Shaping a minibinder against CowN

A tyrosine stands out from a helix of CowN, offering a binder both an aromatic face to lean on and a hydroxyl to hydrogen-bond with. Around it lie hydrophobic side chains bordered by charged ones. This is the site for an 89-residue minibinder against CowN, the N(2)-fixation sustaining protein of Halorhodospira halophila. All structures and shifts in binding described here come from prediction, not measurement.

Target sequence: MATADHEATGLDCDHAIRRLLRRIDAHIADEPRDSPVRRYLERELGGREGTEADTRLVVHAQINVVRELFERRSDADGLRLLSNIERECC

Starting binder: SRRRRRRRRRERRGERIRAVLIELDGEDVDDVVAALIDAGLLSPLDSLSPAEQEFQLNNYRRQIREFYRALAAGDTAGAPRYALYLAAL

Predicted starting complex, target first:
Amino acid sequence: MATADHEATGLDCDHAIRRLLRRIDAHIADEPRDSPVRRYLERELGGREGTEADTRLVVHAQINVVRELFERRSDADGLRLLSNIERECC
Amino acid sequence: SRRRRRRRRRERRGERIRAVLIELDGEDVDDVVAALIDAGLLSPLDSLSPAEQEFQLNNYRRQIREFYRALAAGDTAGAPRYALYLAAL
Repeated sequence: MATADHEATGLDCDHAIRRLLRRIDAHIADEPRDSPVRRYLERELGGREGTEADTRLVVHAQINVVRELFERRSDADGLRLLSNIERECC
Repeated sequence: SRRRRRRRRRERRGERIRAVLIELDGEDVDDVVAALIDAGLLSPLDSLSPAEQEFQLNNYRRQIREFYRALAAGDTAGAPRYALYLAAL
């Protein structure tokens, strides 16, 4: 028997954002050191030592650049994760 | 704490951005970007390399377009998040 609990059935957004950041870091590492997208995202997403709320906000602000990176890298799983975050973690 | 003051300052800037966006509804998106930069609400682009200017400008454009799309759809409770994203850029 399934007991519906909207907290239990929702996406864990902090966990999803951390997974997203790890995927971004992996793709950035594959970029040339002088790649403009690498330098831009390293600056804009660097210093993740701030709060998780600040990190979530910054990721959402950059979500379209992240999508373009994942499309360029043909990362279908990353695009799916990004879409889930966009839909559920606003 | 310093983090709470920084968060509140960003939220206030997002509120100011939202107010300006509402006033400028119907304007060309690049004129909206210029107006927000002139008001000190978005960072200017001139210190960035050309490629980085394009990333930043495209971020500004997309968040502005998403704001107006939300307003046009009647999602006035949801639209403020795009102003907050602009404040974070």

The binder's helix 3 lies against that tyrosine, Y40, while its helices 1 and 4 meet the target around L57. Each mutant is built from and compared with the reference, the best design so far.

The first mutant changes R to S at position 3 in helix 1, where the arginine only grazes target T51. The change is predicted to be neutral, and the reference stays. Serine rests against T51, which suggests that the long side chain adds little.

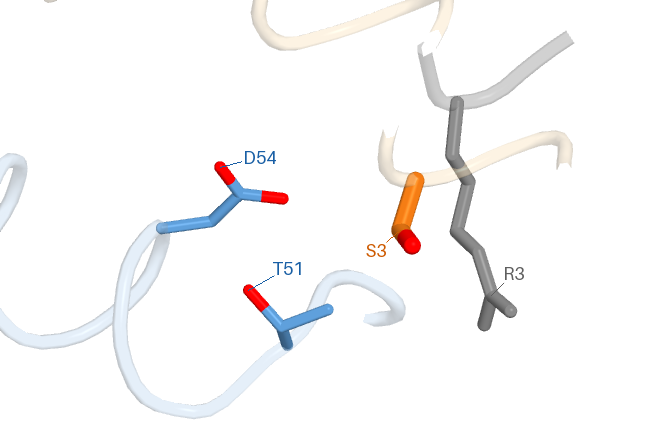
R to S at position 3 near target T51 and D54, with the old side chain gray, the new one orange and target residues blue. In every panel, a dashed line is a polar contact in that particular model; a bond that most other predictions lack is treated as absent in the text.

Next comes E to K at position 66, a helix 3 residue with no steady target contact. This mutant ranks lower and is set aside. The lysine forms a salt bridge with target E86, and binder Q63 gains a hydrogen bond to the backbone of target H60, so the contacts do not explain the drop.

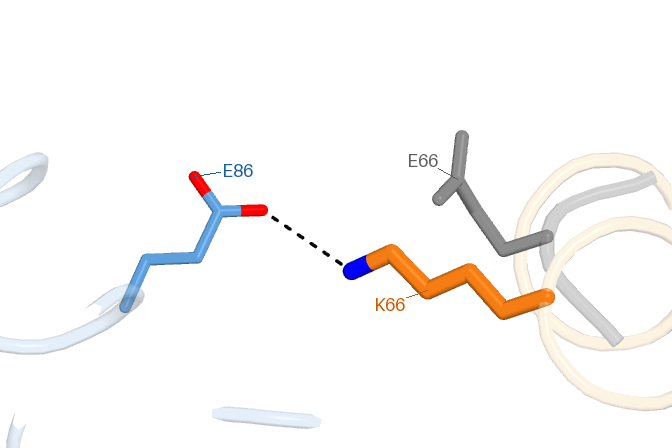
E to K at position 66, with target E86.

Four changes then arrive together: R to S at position 3, R to Y at position 7, F to I at position 55 and R to K at position 62. Beforehand, R3 grazes target T51, R7 pairs with target D54, F55 covers target P36, V37, Y40 and V65, and R62 leans on target N64. The mutant ranks far higher and becomes the reference.

S3 now touches target E52, and Y7 lies across target D54 and L57. I55 covers the same patch as the phenylalanine, while K62 stays on N64, close to the like charge of target R67. The new ring may shield L57, and isoleucine may fit its patch more comfortably, but no single change can take the credit.

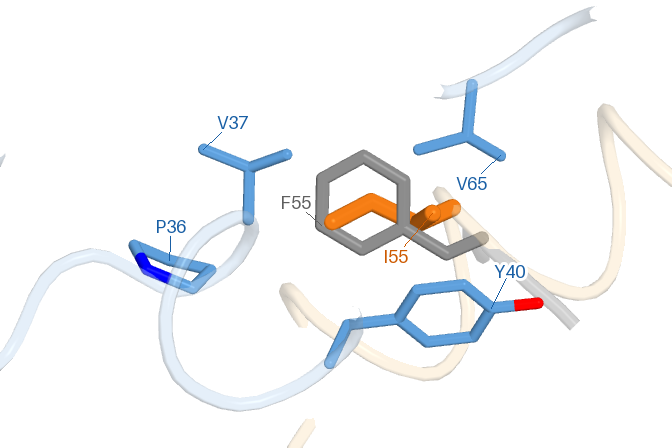
F to I at position 55, with target P36, V37, Y40 and V65.

K to S at position 62 shortens the side chain lying against target N64. It is predicted to impair binding. Serine hydrogen-bonds to N64, but binder N59 loses its bond to the backbone of target A61, and binder R10 leaves target L57. A longer side chain probably seats helix 3 better.

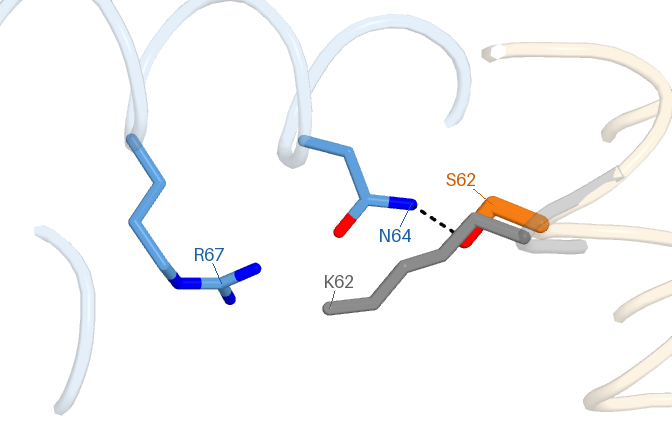
K to S at position 62, with target N64 and R67.

The next mutant combines Q to R at position 56, Q to S at position 63, R to L at position 81 and L to I at position 89. The glutamines hydrogen-bond to target Y40 and the A61 backbone respectively, R81 brushes target C90, and L89 touches A61. The set is expected to hurt badly. R56 pairs with target E44 and S63 bonds to target N64, but the binder shifts, leaving L81 and I89 without steady contacts. Losing the hold on A61 may outweigh the new salt bridge.

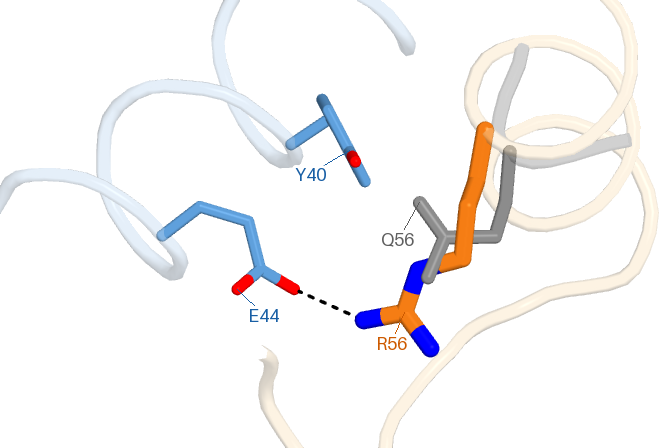
Q to R at position 56, with target Y40 and E44.

K to L at position 62 removes the charge that sits over target N64 and near R67. This is predicted to be harmless, though no gain, so lysine stays. Leucine rests on N64 too. Taken with the serine result, that suggests a side chain's reach matters more here than a positive charge.

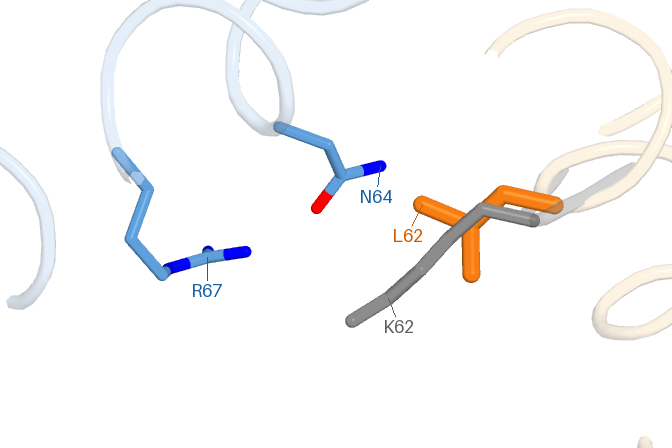
K to L at position 62, with target N64 and R67.

Another mutant carries S to F at position 3, R to K at position 6, E to L at position 52 and R to T at position 81. In the reference, S3 touches target E52, R6 pairs with target E52 and D54, and R81 skims target C90. The binder's own E52 touches target P36 and forms salt bridges with target R39 and R43. The result ranks far lower, and the binder cannot be placed reliably. Losing the bridges from position 52 is a plausible cause, although the changes are not separated.

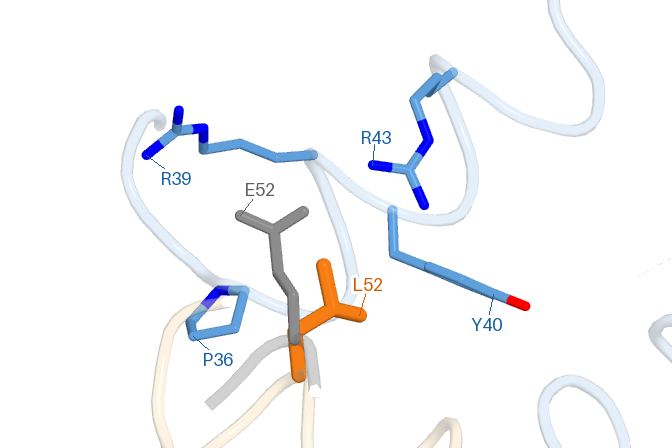
E to L at binder position 52, with target P36, R39, Y40 and R43.

S to Y at position 3 puts a ring where serine touches target E52. The change is predicted to be deleterious. Tyrosine lies on target G50 and T51 instead. Since flexible arginine and small serine fare alike, this spot may be awkward for a rigid, bulky group.

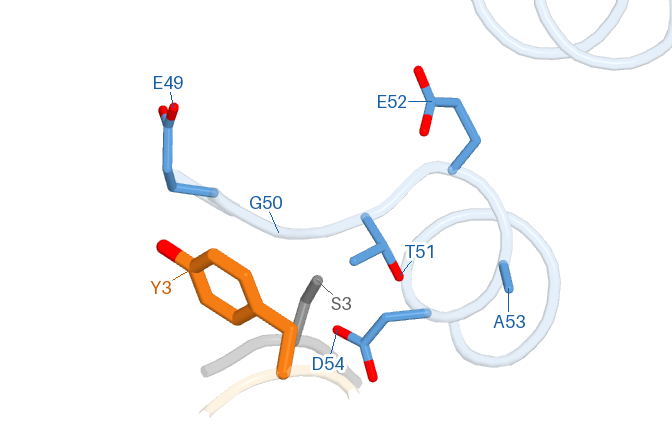
S to Y at position 3, with target E49 through D54.

E to Y at position 52 replaces only the binder glutamate that meets target P36, R39 and R43. It is predicted to be very harmful, and no dependable bound arrangement emerges. Tyrosine cannot offer the arginines a negative charge, so their pairing with glutamate probably anchors helix 3.

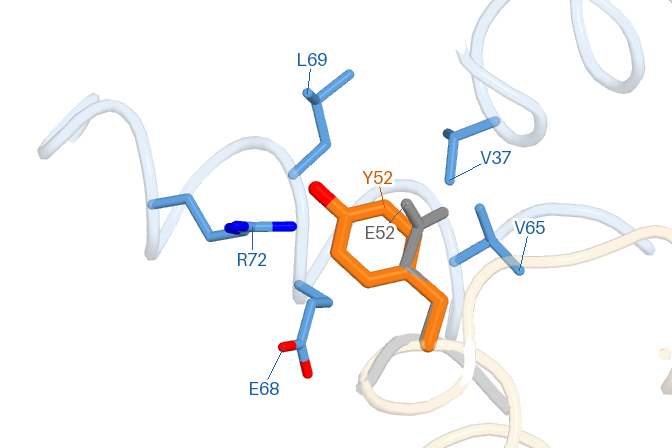
E to Y at binder position 52, with the old binder laid onto the new pose and target V37, V65, E68, L69 and R72 drawn.

R to H at position 6 alters the helix 1 arginine that bridges to target E52 and D54 while sitting near target R48. The mutant ranks lower. Histidine makes no lasting contact, likely because it is too short and too seldom charged to engage those acids.

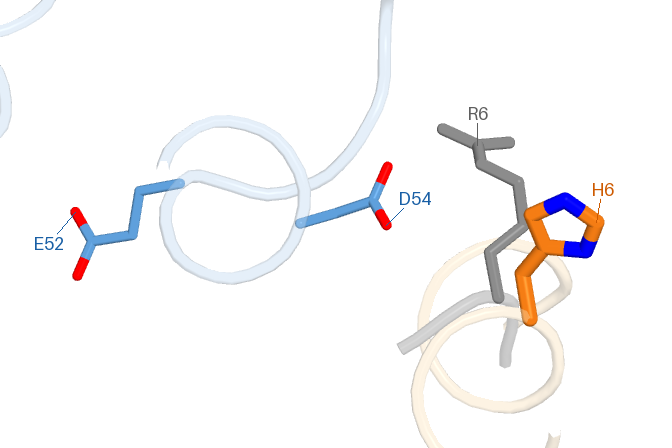
R to H at position 6, with target E52 and D54.

A to L at position 51, K to D at position 62, R to F at position 81 and L to A at position 89 come as a group. The old residues meet target P36, N64, C90 (faintly) and A61, in that order. Together the changes are predicted to impair binding severely. The binder's placement is too uncertain for contacts to explain why, though crowding at P36 or lost cover at N64 and A61 could contribute.

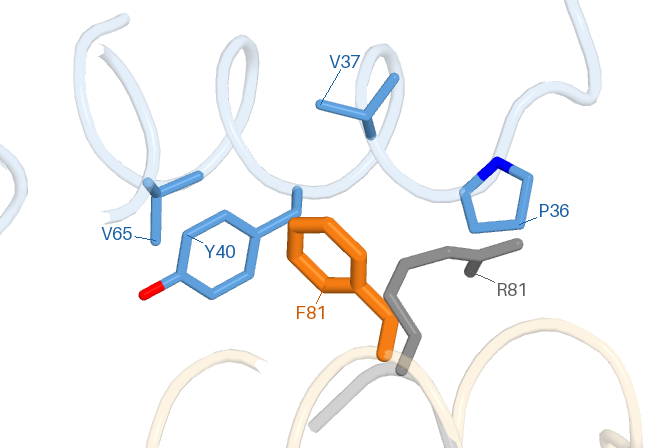
R to F at position 81, with the old binder laid onto the new pose and target P36, V37, Y40 and V65 drawn.

The following mutant has D to A at position 25, V to I at position 29, S to P at position 43 and L to I at position 89. Of these residues, only L89 steadily touches the target, at A61. The mutant ranks about level with the reference and is not kept. I89 also meets A61, and the other three remain off the interface.

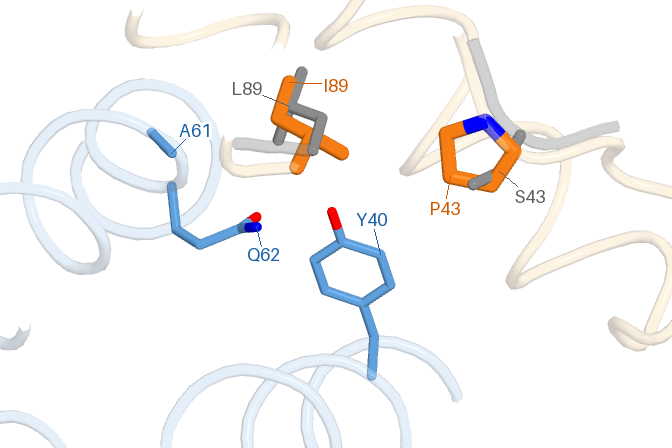
L to I at position 89 and S to P at position 43, with target Y40, A61 and Q62.

L to I at position 89 now appears alone, at the binder's tail beside target A61. It is predicted to be beneficial and joins the reference. Isoleucine keeps the A61 contact, while binder Q56 loses its hydrogen bond to target Y40. Branching nearer the backbone may improve the fit, a benefit that accompanying changes could have masked in the earlier mutants.

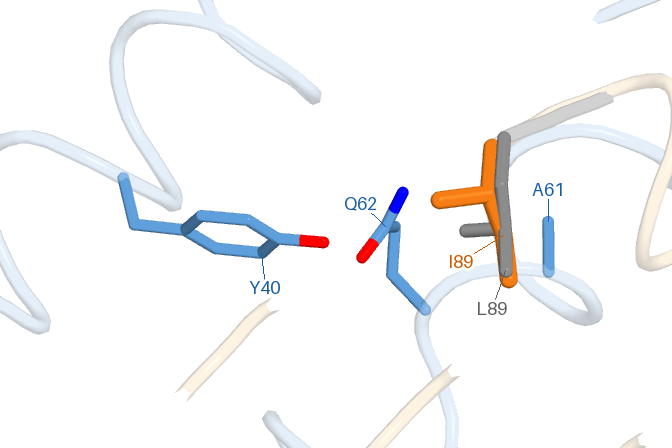
L to I at position 89, with target Y40, A61 and Q62.

E to K at position 66 returns on this reference, again replacing a glutamate with no steady partner. It is expected to help slightly and is carried forward. Lysine pairs with target E86 as before, but also hydrogen-bonds to target N64, despite the nearby positive charge of target R67. That bond may tip the balance, and the reversal suggests that the value of this change depends on the rest of the binder.

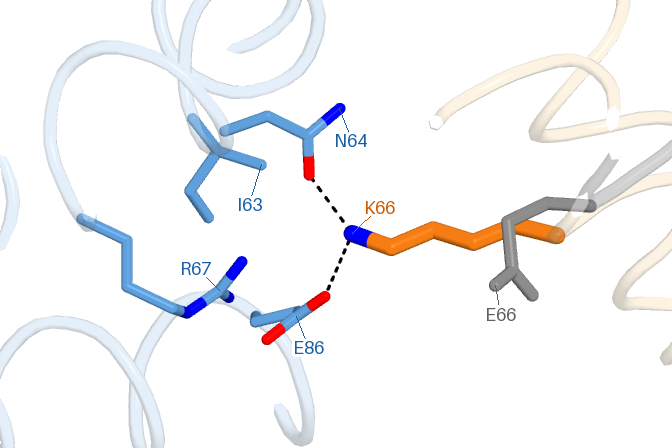
E to K at position 66, with target I63, N64, R67 and E86.

Next are Q to W at position 56, N to S at position 59, R to N at position 81 and I to M at position 89. Q56, R81 and I89 rest on target Y40, C90 and A61 respectively. N59 touches target V65 and hydrogen-bonds to target Q62, N64 and the A61 backbone. The combination ranks lower. W56 and M89 keep their partners, but N81 hardly reaches C90, and S59 makes only a backbone hydrogen bond with N64. The thinner network at position 59 is a likely contributor, though it is not tested alone.

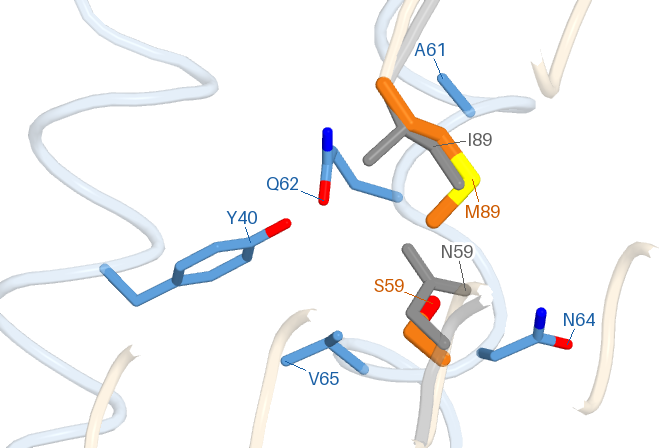
N to S at position 59 and I to M at position 89, with target Y40, A61, Q62, N64 and V65.

Another mutant joins Y to Q at position 7, D to A at position 31, Q to R at position 56 and Q to E at position 63. Y7 covers target A53, D54 and L57, D31 has no steady contact, Q56 leans on target Y40, and Q63 bonds to the backbone of target H60 and A61. The set is predicted to be neutral, so the reference stands. Q7 loses touch with the target, R56 engages target Y40 and E44, and E63 bonds to target N64. Gains and losses may simply cancel.

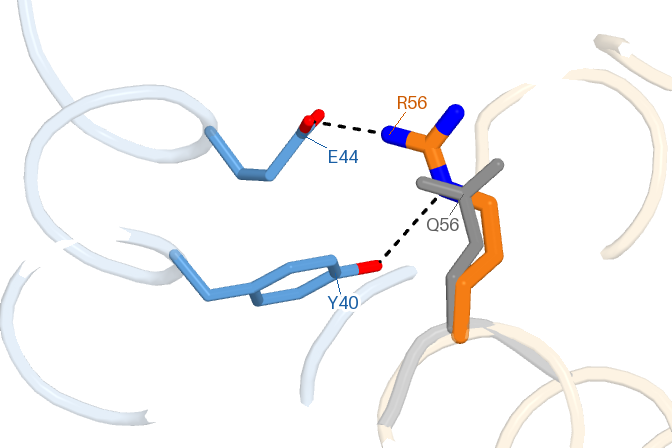
Q to R at position 56, with target Y40 and E44.

The best design overall differs from the start by carrying S3, Y7, I55, K62, K66 and I89. It ranks far higher than the starting binder, and its interface is predicted with confidence.

Final binder: SRSRRRYRRRERRGERIRAVLIELDGEDVDDVVAALIDAGLLSPLDSLSPAEQEIQLNNYRKQIRKFYRALAAGDTAGAPRYALYLAAI

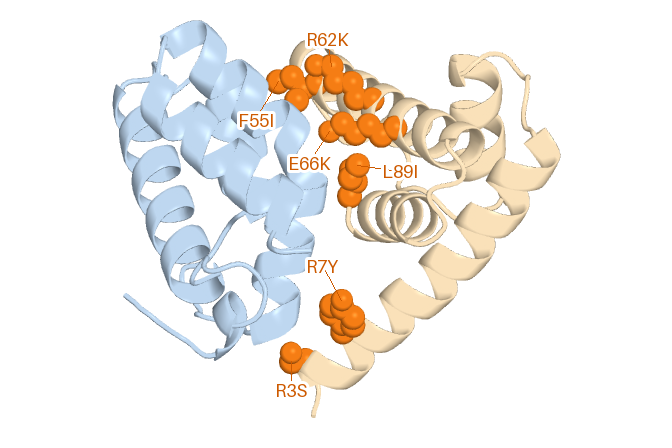
The whole final complex, with the target pale blue, the binder pale orange and side chains that differ from the start as orange spheres.

Against CowN, the predictions favor hydrophobic cover in two places. Binder I55 sits on target P36, V37, Y40 and V65, while binder Y7, R10, L84, Y85 and A88 surround target L57. I55 and Y7 are supported only as part of a group, whereas isoleucine at position 89, against target A61, outranks leucine by itself.

Around these patches, the predictions favor matched charges and hydrogen bonds: above all glutamate at binder position 52 for target R39 and R43, and arginine at position 6 for target D54. The best design also keeps N59 and Q63 bonded to the target stretch from H60 to N64. Position 62 does best with a side chain long enough to lie on target N64, and lysine at 66 offers a small gain that depends on context. The predictions argue against tyrosine at binder positions 3 or 52, histidine at 6 and serine at 62, and against assuming that a new salt bridge makes a better design.